Interviewer: The target is an archaeal Phage-Barnase-EndoU-ColicinE5/D-RelE like nuclease 2 domain-containing protein: MEGCDEFTVSDNVVKHVFKRHRDWVNMIGLRSVEDVKTFMMDVLKRPDEVYRDNFNGNIRYFLRRISDDYWLCVITVGSEARTAYLINQKKYSRYRVARWL

The starting antibody Fv, numbered sequentially along each chain, is: VH: EVQLQESGPSLVKPSQTLSLTCSVTGDSIRRTEWSWIRKFPGNKLEYMGYIFNKRSKYYHPSLKSRISITRDTSKNQYYLQLNSVTTEDTATYYCARVGYQYWGQGTSVTVSS VL: DIVLTQSPATLSVTPGDSVSLSCRASQSVSTNLHWYQQKSHESPRLLIKYASTLMSGIPSRFSGSGSGTDFTLSINSVETEDFGMYFCQQSKEKPKTFGGGTKLEIK

Folding the sequences together gives this model.
């Protein structure tokens, strides 16, 4: 296996994601803090795509394809998850050109 | 690894309902889109529709009046029903996960008297 | 619906030849154009996503180019396992549509 298989998803990060991202959390059916944590861990374990930030090599983007229109992106610094949000088609195309290696 | 497998009848009579099952292993069918695609004789491919959950589905406009896609998350399966079939529905039917890297093997369905 | 026209309908080649397959869209699809291979009795296999991004595990002899309405799949030095059908597919607008395919066959 390439890289570290262990990731840390703290309860504080999960609560932050759950509270700050209510729109997409509800849209994809994540009804609790525990649902958010479970799904973030699943994305980190089985991402569809992984990219490194072109400005800071310690930052990685783990993408899970949700629909034709959206990916869930979990962002890590080192082995620690820092946040998660949806990326739409426009943002995906932009990031592929301008942000990701 | 994600694996998909179609199952159902290979022969259906005109005017009947075609019912197919896609069994998924290696991933939960929750929280992502799962699709049905068919390939007609002559190598024409058609996206039929997808399911995300009970309230979020898409059906090809030409099929909207007679197609239904449903799922059973406890069995990790999703289903195609196509009502009032004709010989023009003869095709190989595939199930696929969003991103379309993972497909079932396909199941051949003939609609004939 | 966006119509994708693939040409030629059939390419007959000898292993080692290099070939290009064309896909033309009836209106701009930007880079939302994808290429699939389908061999006899198999499901489609995604080769290239977003016009030019090669999928993991696909040999480097495959490449894609184009944007807007004109797209090309290139195979440099065809191998015997490459024979089969090739389809382009657009994801710019619903319904998503496929081209009619190009058959790559041994001469």
């Amino acid at each position: 296996m390439e890289g570290c298989d262990e990731f840390t998803v703290s309860d504080n990060v999960v609560k932050h994601v759950f509270k700050r991202h209510r729109d997409w959390v509800n849209m994809i059916g994540l009804r609790s803090v525990e649902d958010v944590k479970t799904f973030m861990m699943d994305v980190l374990k089985r991402p569809d795509e992984v990219y490194r930030d072109n400005f800071n090599g310690n930052i990685r983007y783990f993408l899970r394809r949700i629909s034709d229109d959206y990916w869930l992106c979990v962002i890590t610094v080192g082995s620690e998850a820092r946040t998660a949000y949806l990326i739409n088609q426009k943002k995906y195309s932009r990031y592929r050109v301008a942000r990701w290696l | 690894e994600v694996q998909l497998q179609e199952s159902g009848p290979s022969l259906v009579k005109p005017s009947q309902t075609l019912s197919l099952t896609c069994s998924v292993t290696g991933d939960s069918i929750r929280r992502t889109e799962w699709s049905w695609i068919r390939k007609f004789p002559g190598n024409k491919l058609e996206y039929m529709g997808y399911i995300f959950n009970k309230r979020s589905k898409y059906y090809h406009p030409s099929l909207k009046s007679r197609i239904s896609i449903t799922r059973d998350t406890s069995k990790n399966q999703y289903y195609l029903q196509l009502n009032s079939v004709t010989t023009e529905d003869t095709a190989t039917y595939y199930c696929a996960r969003v991103g379309y890297q993972y497909w079932g093997q396909g199941t051949s369905v003939t609609v004939s008297s | 619906d966006i119509v994708l026209t693939q040409s030629p309908a059939t390419l007959s080649v000898t292993p080692g030849d290099s070939v290009s397959l064309s896909c033309r869209a009836s209106q701009s699809v930007s880079t939302n154009l994808h290429w699939y291979q389908q061999k006899s009795h198999e499901s489609p296999r995604l080769l290239i996503k977003y016009a030019s991004t090669l999928m993991s595990g696909i040999p480097s002899r495959f490449s894609g180019s184009g944007s807007g309405t004109d797209f090309t799949l290139s195979i440099n030095s065809v191998e015997t396992e490459d024979f089969g059908m090739y389809f382009c597919q657009q994801s710019k607008e619903k319904p998503k549509t496929f081209g009619g395919g190009t058959k790559l066959e041994i001469k």

Where do they meet?

Designer: The site centers on the target's R64–S67 strand and the adjoining D68, with hydrophobic I28, L30 and F39 nearby and Y92 facing VL. Nothing here is measured; every structure and binding outcome is computed.

Interviewer: VH V98 rests against target R65, S67 and D68. Does binding survive V98S intact?

Designer: No, it is predicted to weaken sharply. Serine hydrogen-bonds to target S67 and D68 but leaves R65. The new bonds apparently cannot replace valine's bulk.

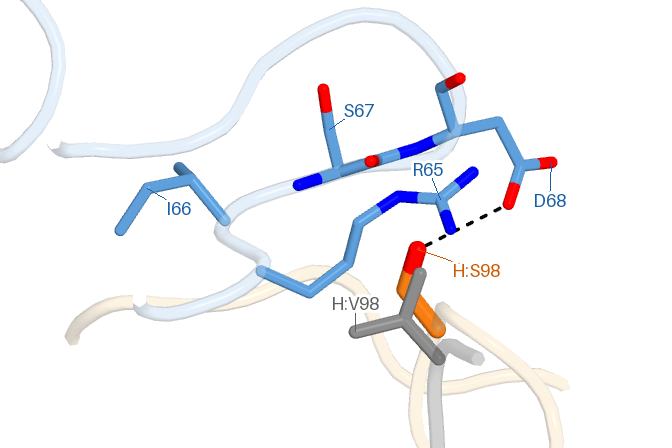
VH V98S beside target R65–D68, with the old side chain gray, the new one orange and target residues blue. The close-ups each come from a single predicted structure, whose polar contacts are dashed; the discussion ignores those that don't recur across predictions.

Interviewer: VH R31 touches target L30 and F39 and bonds to the G29 backbone, while VL Y50 meets target Y92. Is binding lost with VH R31K/VL Y50S?

Designer: Yes, predicted binding declines steeply. Lysine keeps F39 and pairs with target D42 but gives up G29 and L30, and serine makes no lasting contact. Either change could be responsible.

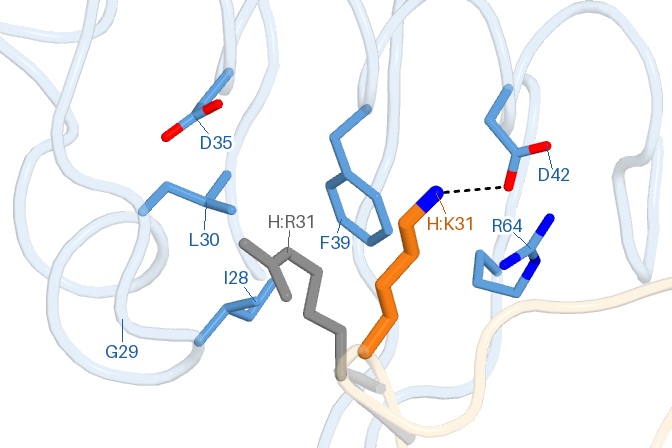
VH R31K near target G29, L30, F39 and D42.

Interviewer: Back at the valine against target R65, S67 and D68, does VH V98H make a better or a worse binder?

Designer: A far worse one, by prediction. The complex has no reliable modelled arrangement, so contacts offer no explanation. The ring may simply be too large.

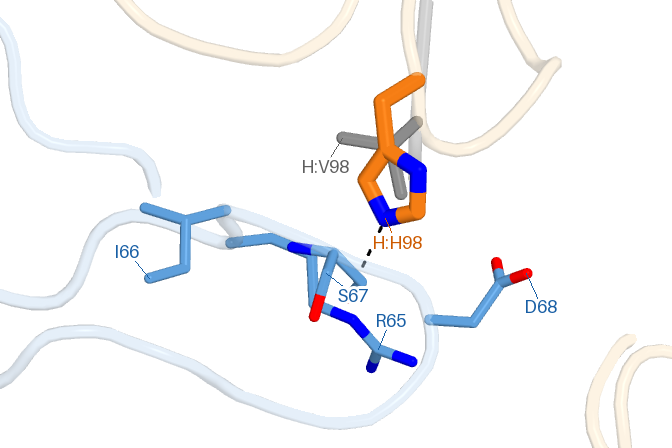
VH V98H beside target R65–D68.

Interviewer: VL K49, in the framework, forms a salt bridge with target E49. Does binding survive K49Q?

Designer: Yes, essentially intact in the prediction. Glutamine only grazes target E49 and Y92, so the bridge seems dispensable. The incumbent, our best design so far, remains the starting Fv.

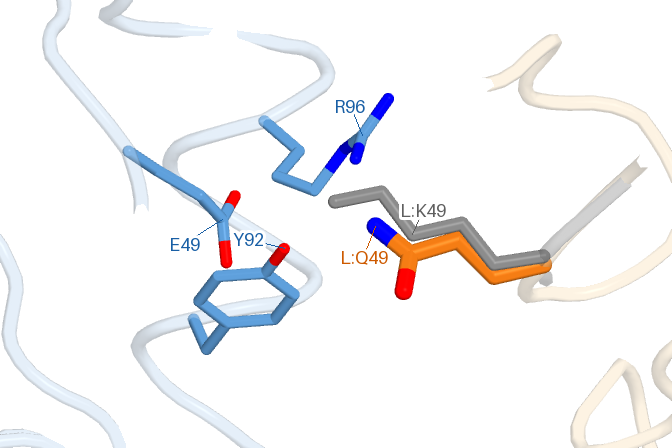
VL K49Q near target E49, Y92 and R96.

Interviewer: Is binding lost with VH V98T, again replacing the valine on target R65, S67 and D68?

Designer: No, it is predicted to be preserved, though the incumbent stays. Threonine hydrogen-bonds much as serine does, yet still covers R65. It shares valine's branched shape, which suggests shape matters more than polarity here.

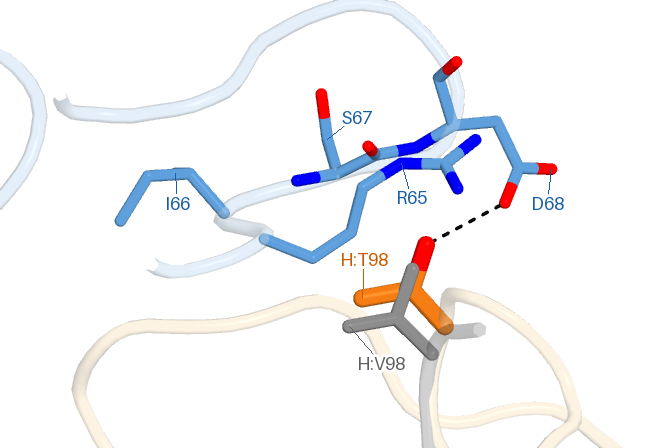
VH V98T beside target R65–D68.

Interviewer: VH R31G removes the arginine that meets target G29, L30 and F39. Better or worse?

Designer: A better predicted binder, and the new incumbent. Glycine makes little contact itself, but VH R30 takes over the bond to G29, and VH F52 and N53 reach target M27. Losing an awkward charged side chain may let the neighboring loops settle.

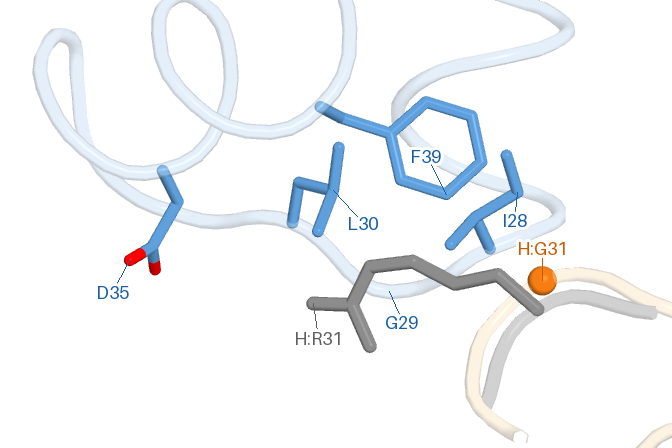
VH R31G near target I28, G29, L30 and F39.

Interviewer: VH E33 lies against target S67 and bonds to the backbone at I66 and D68, close to D68's negative charge. Does binding survive E33Q?

Designer: Yes, and it is predicted to improve, so this mutant becomes the incumbent. Glutamine keeps those contacts, and both it and VH Y100 now hydrogen-bond to the D68 side chain. The likely reason is that an amide of similar size replaces repulsion with a hydrogen-bond donor.

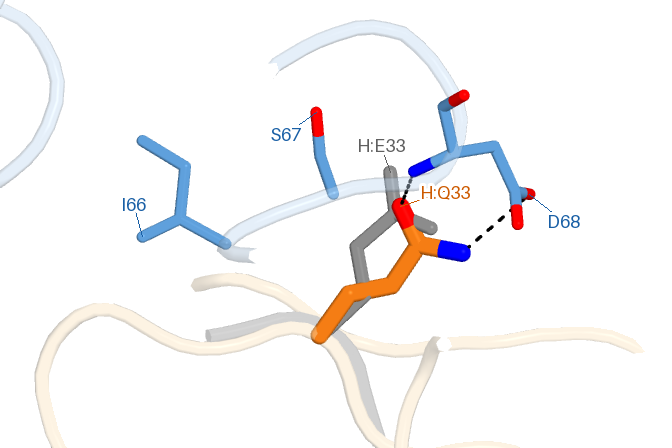
VH E33Q beside target I66, S67 and D68.

Interviewer: VH T32 now only brushes target R64, R65 and I66. Is binding lost with T32Y?

Designer: Yes, computed binding declines. Tyrosine leans on R64 and hydrogen-bonds to it, but VH R30 loses its bond to target G29. The large ring may displace CDR-H1.

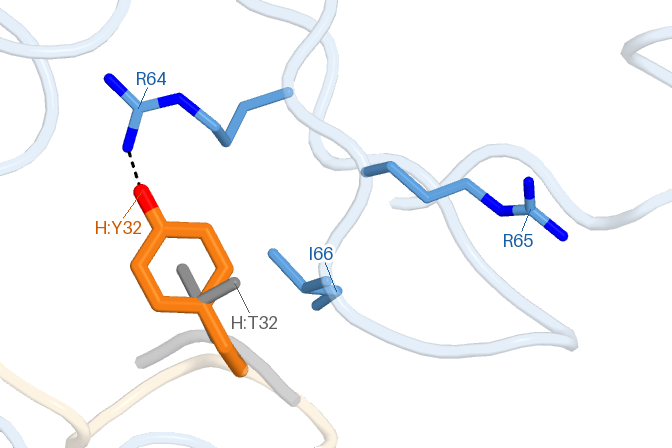
VH T32Y beside target R64, R65 and I66.

Interviewer: VH G31 skims target I28, F39 and I66. VL Y50 at this stage touches target W71 and Y92 and hydrogen-bonds to Q89. How would you assess VH G31Y/VL Y50F?

Designer: As a better predicted binder, and both changes enter the incumbent. Tyrosine covers target I28, L30 and F39, while phenylalanine sits against W71, Q89 and Y92 without the hydrogen bond. Aromatic rings plausibly suit both largely nonpolar patches, but neither change can be credited alone.

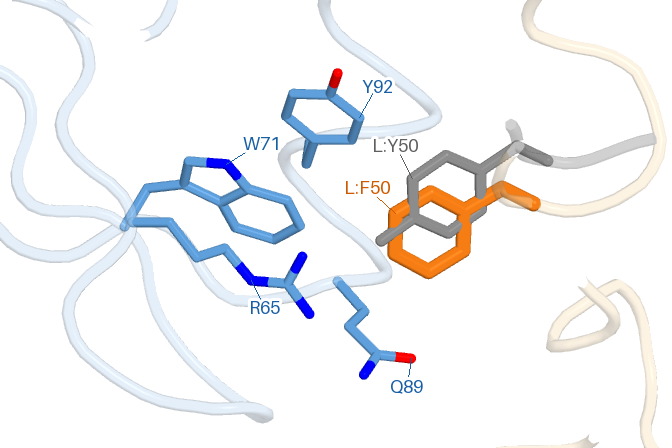
VL Y50F near target W71, Q89 and Y92.

Interviewer: VL K96 forms a salt bridge with target D68. Does binding survive K96H?

Designer: Yes, predicted binding holds level, and the incumbent stands. Histidine touches D68 without a bridge. Perhaps VH Q33 and Y100 already satisfy that carboxylate.

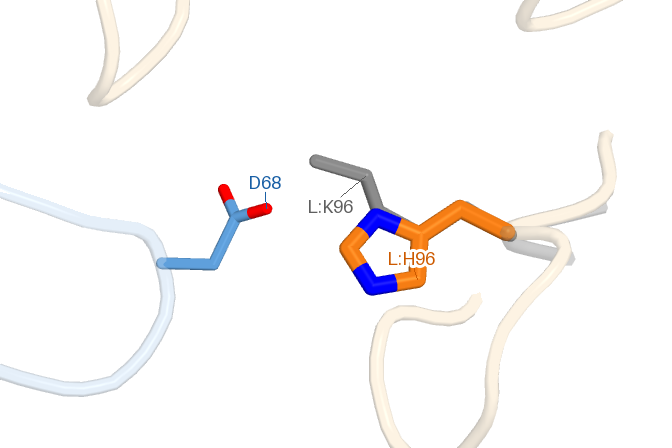
VL K96H beside target D68.

Interviewer: In this incumbent, VH V98 covers target R65, I66 and S67. Is binding lost with V98S here?

Designer: Yes, it is expected to decline. Serine keeps S67 and bonds to the R65 backbone but leaves I66, and VH Y31 slips off target I28. Again, serine looks too small.

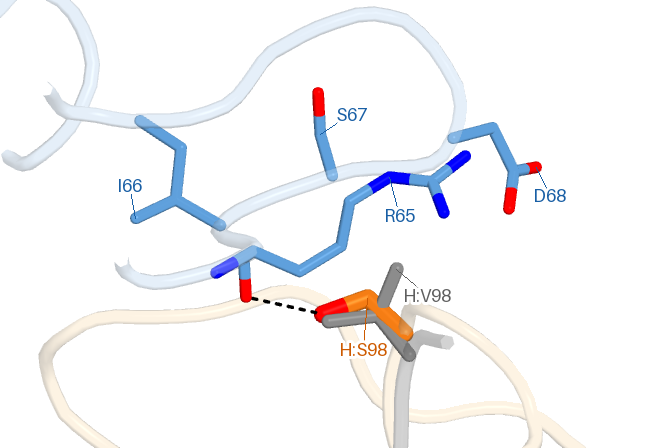
VH V98S beside target R65, I66 and S67.

Interviewer: VH Y31 covers target I28, L30 and F39. VH R97 forms a salt bridge with target D48, close to the positive R64. Does Y31R/R97K give a better or a worse binder?

Designer: A much worse one in the prediction. Arginine at 31 keeps L30 and F39 but meets I28 only through a backbone bond, and lysine scarcely reaches D48. VH D27 also loses its bridge to target R64, and VH N53 its bond to target M27. This mutant alone cannot divide the blame.

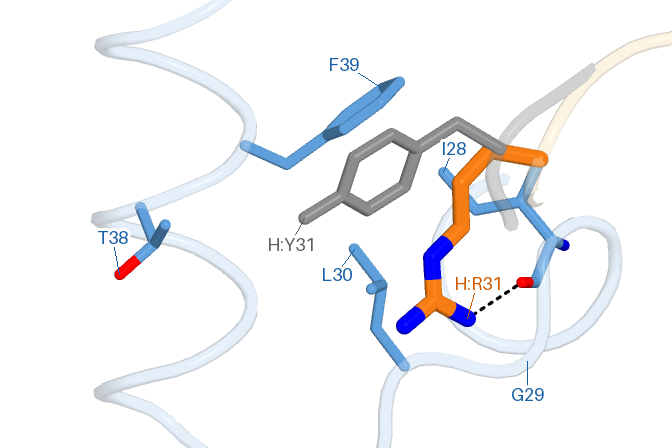
VH Y31R near target I28, L30 and F39.

Interviewer: Does binding survive VH R97K by itself, replacing the arginine paired with target D48?

Designer: Yes, it is predicted to stay about the same, with no new incumbent. The bridge disappears while the charge remains near target R64. That points to Y31R, alone or in combination, as the previous mutant's problem, and fits a hydrophobic patch that disfavors arginine.

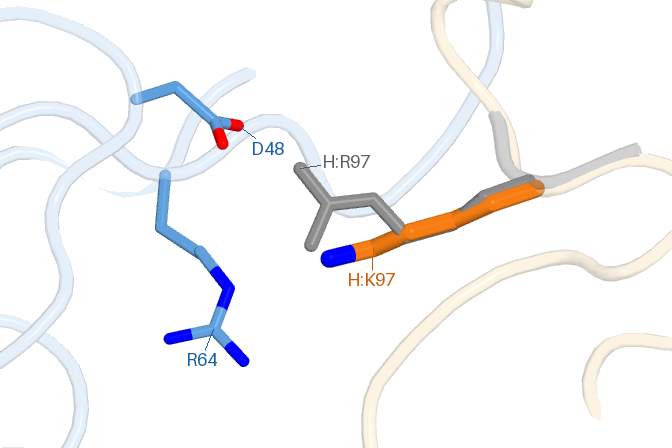
VH R97K near target D48 and R64.

Interviewer: VH R30 now pairs with target D35, and VH V98 covers target R65, I66 and S67. Is binding lost with R30K/V98P?

Designer: Yes, modelled binding declines. Lysine finds no steady partner, and proline retains only R65. The missing bridge, reduced coverage or a proline-constrained CDR-H3 could each contribute.

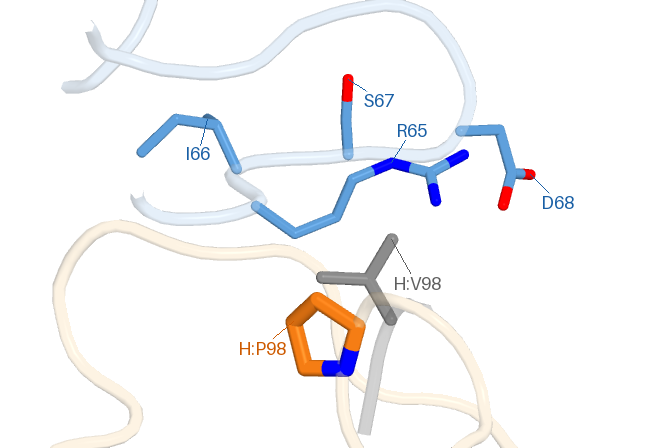
VH V98P beside target R65–D68.

Interviewer: VH R97Q/V98A replaces the arginine bridging to target D48 and the valine on target R65, I66 and S67. Better or worse?

Designer: A worse predicted binder. Glutamine has no persistent contact, and alanine touches only S67. The serine results make alanine's small size a suspect, but losing the charge at 97 may matter too.

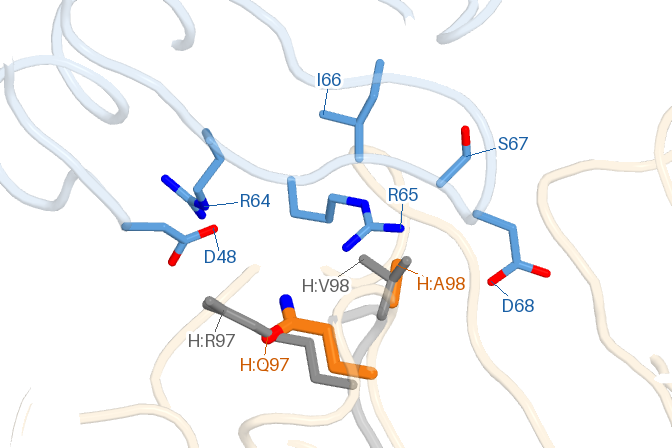
VH R97Q/V98A near target D48 and R64–D68.

Interviewer: Which design is best overall?

Designer: The one carrying VH R31Y/E33Q and VL Y50F. It is predicted to bind far better than the start, with a confidently modelled interface: VH: EVQLQESGPSLVKPSQTLSLTCSVTGDSIRYTQWSWIRKFPGNKLEYMGYIFNKRSKYYHPSLKSRISITRDTSKNQYYLQLNSVTTEDTATYYCARVGYQYWGQGTSVTVSS VL: DIVLTQSPATLSVTPGDSVSLSCRASQSVSTNLHWYQQKSHESPRLLIKFASTLMSGIPSRFSGSGSGTDFTLSINSVETEDFGMYFCQQSKEKPKTFGGGTKLEIK

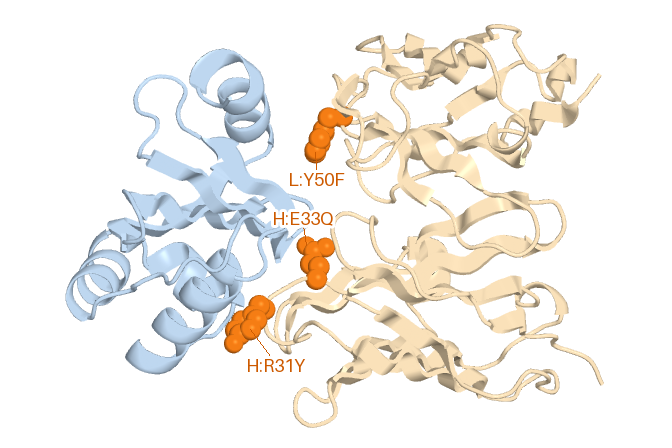
The final complex, with the target pale blue, the binder pale orange and side chains that differ from the start as orange spheres.

Interviewer: What does this target want from a binder?

Designer: The predictions favor a close fit along its central strand. VH 98 needs a compact, branched side chain, valine or threonine, while serine and histidine fare poorly. VH 33 does better with neutral glutamine than with an acid beside target D68, and VH 32 with threonine than with bulky tyrosine.

On the flanks, they favor tyrosine at VH 31 over target I28, L30 and F39, together with phenylalanine at VL 50 against target W71 and Y92. VH F52 also covers target M27, I28 and I66, though it is never varied. Avoid arginine at VH 31. The salt bridges from VL K49, VL K96 and VH R97 each appear individually expendable, and extra hydrogen bonds are not predicted to make up for a poor fit.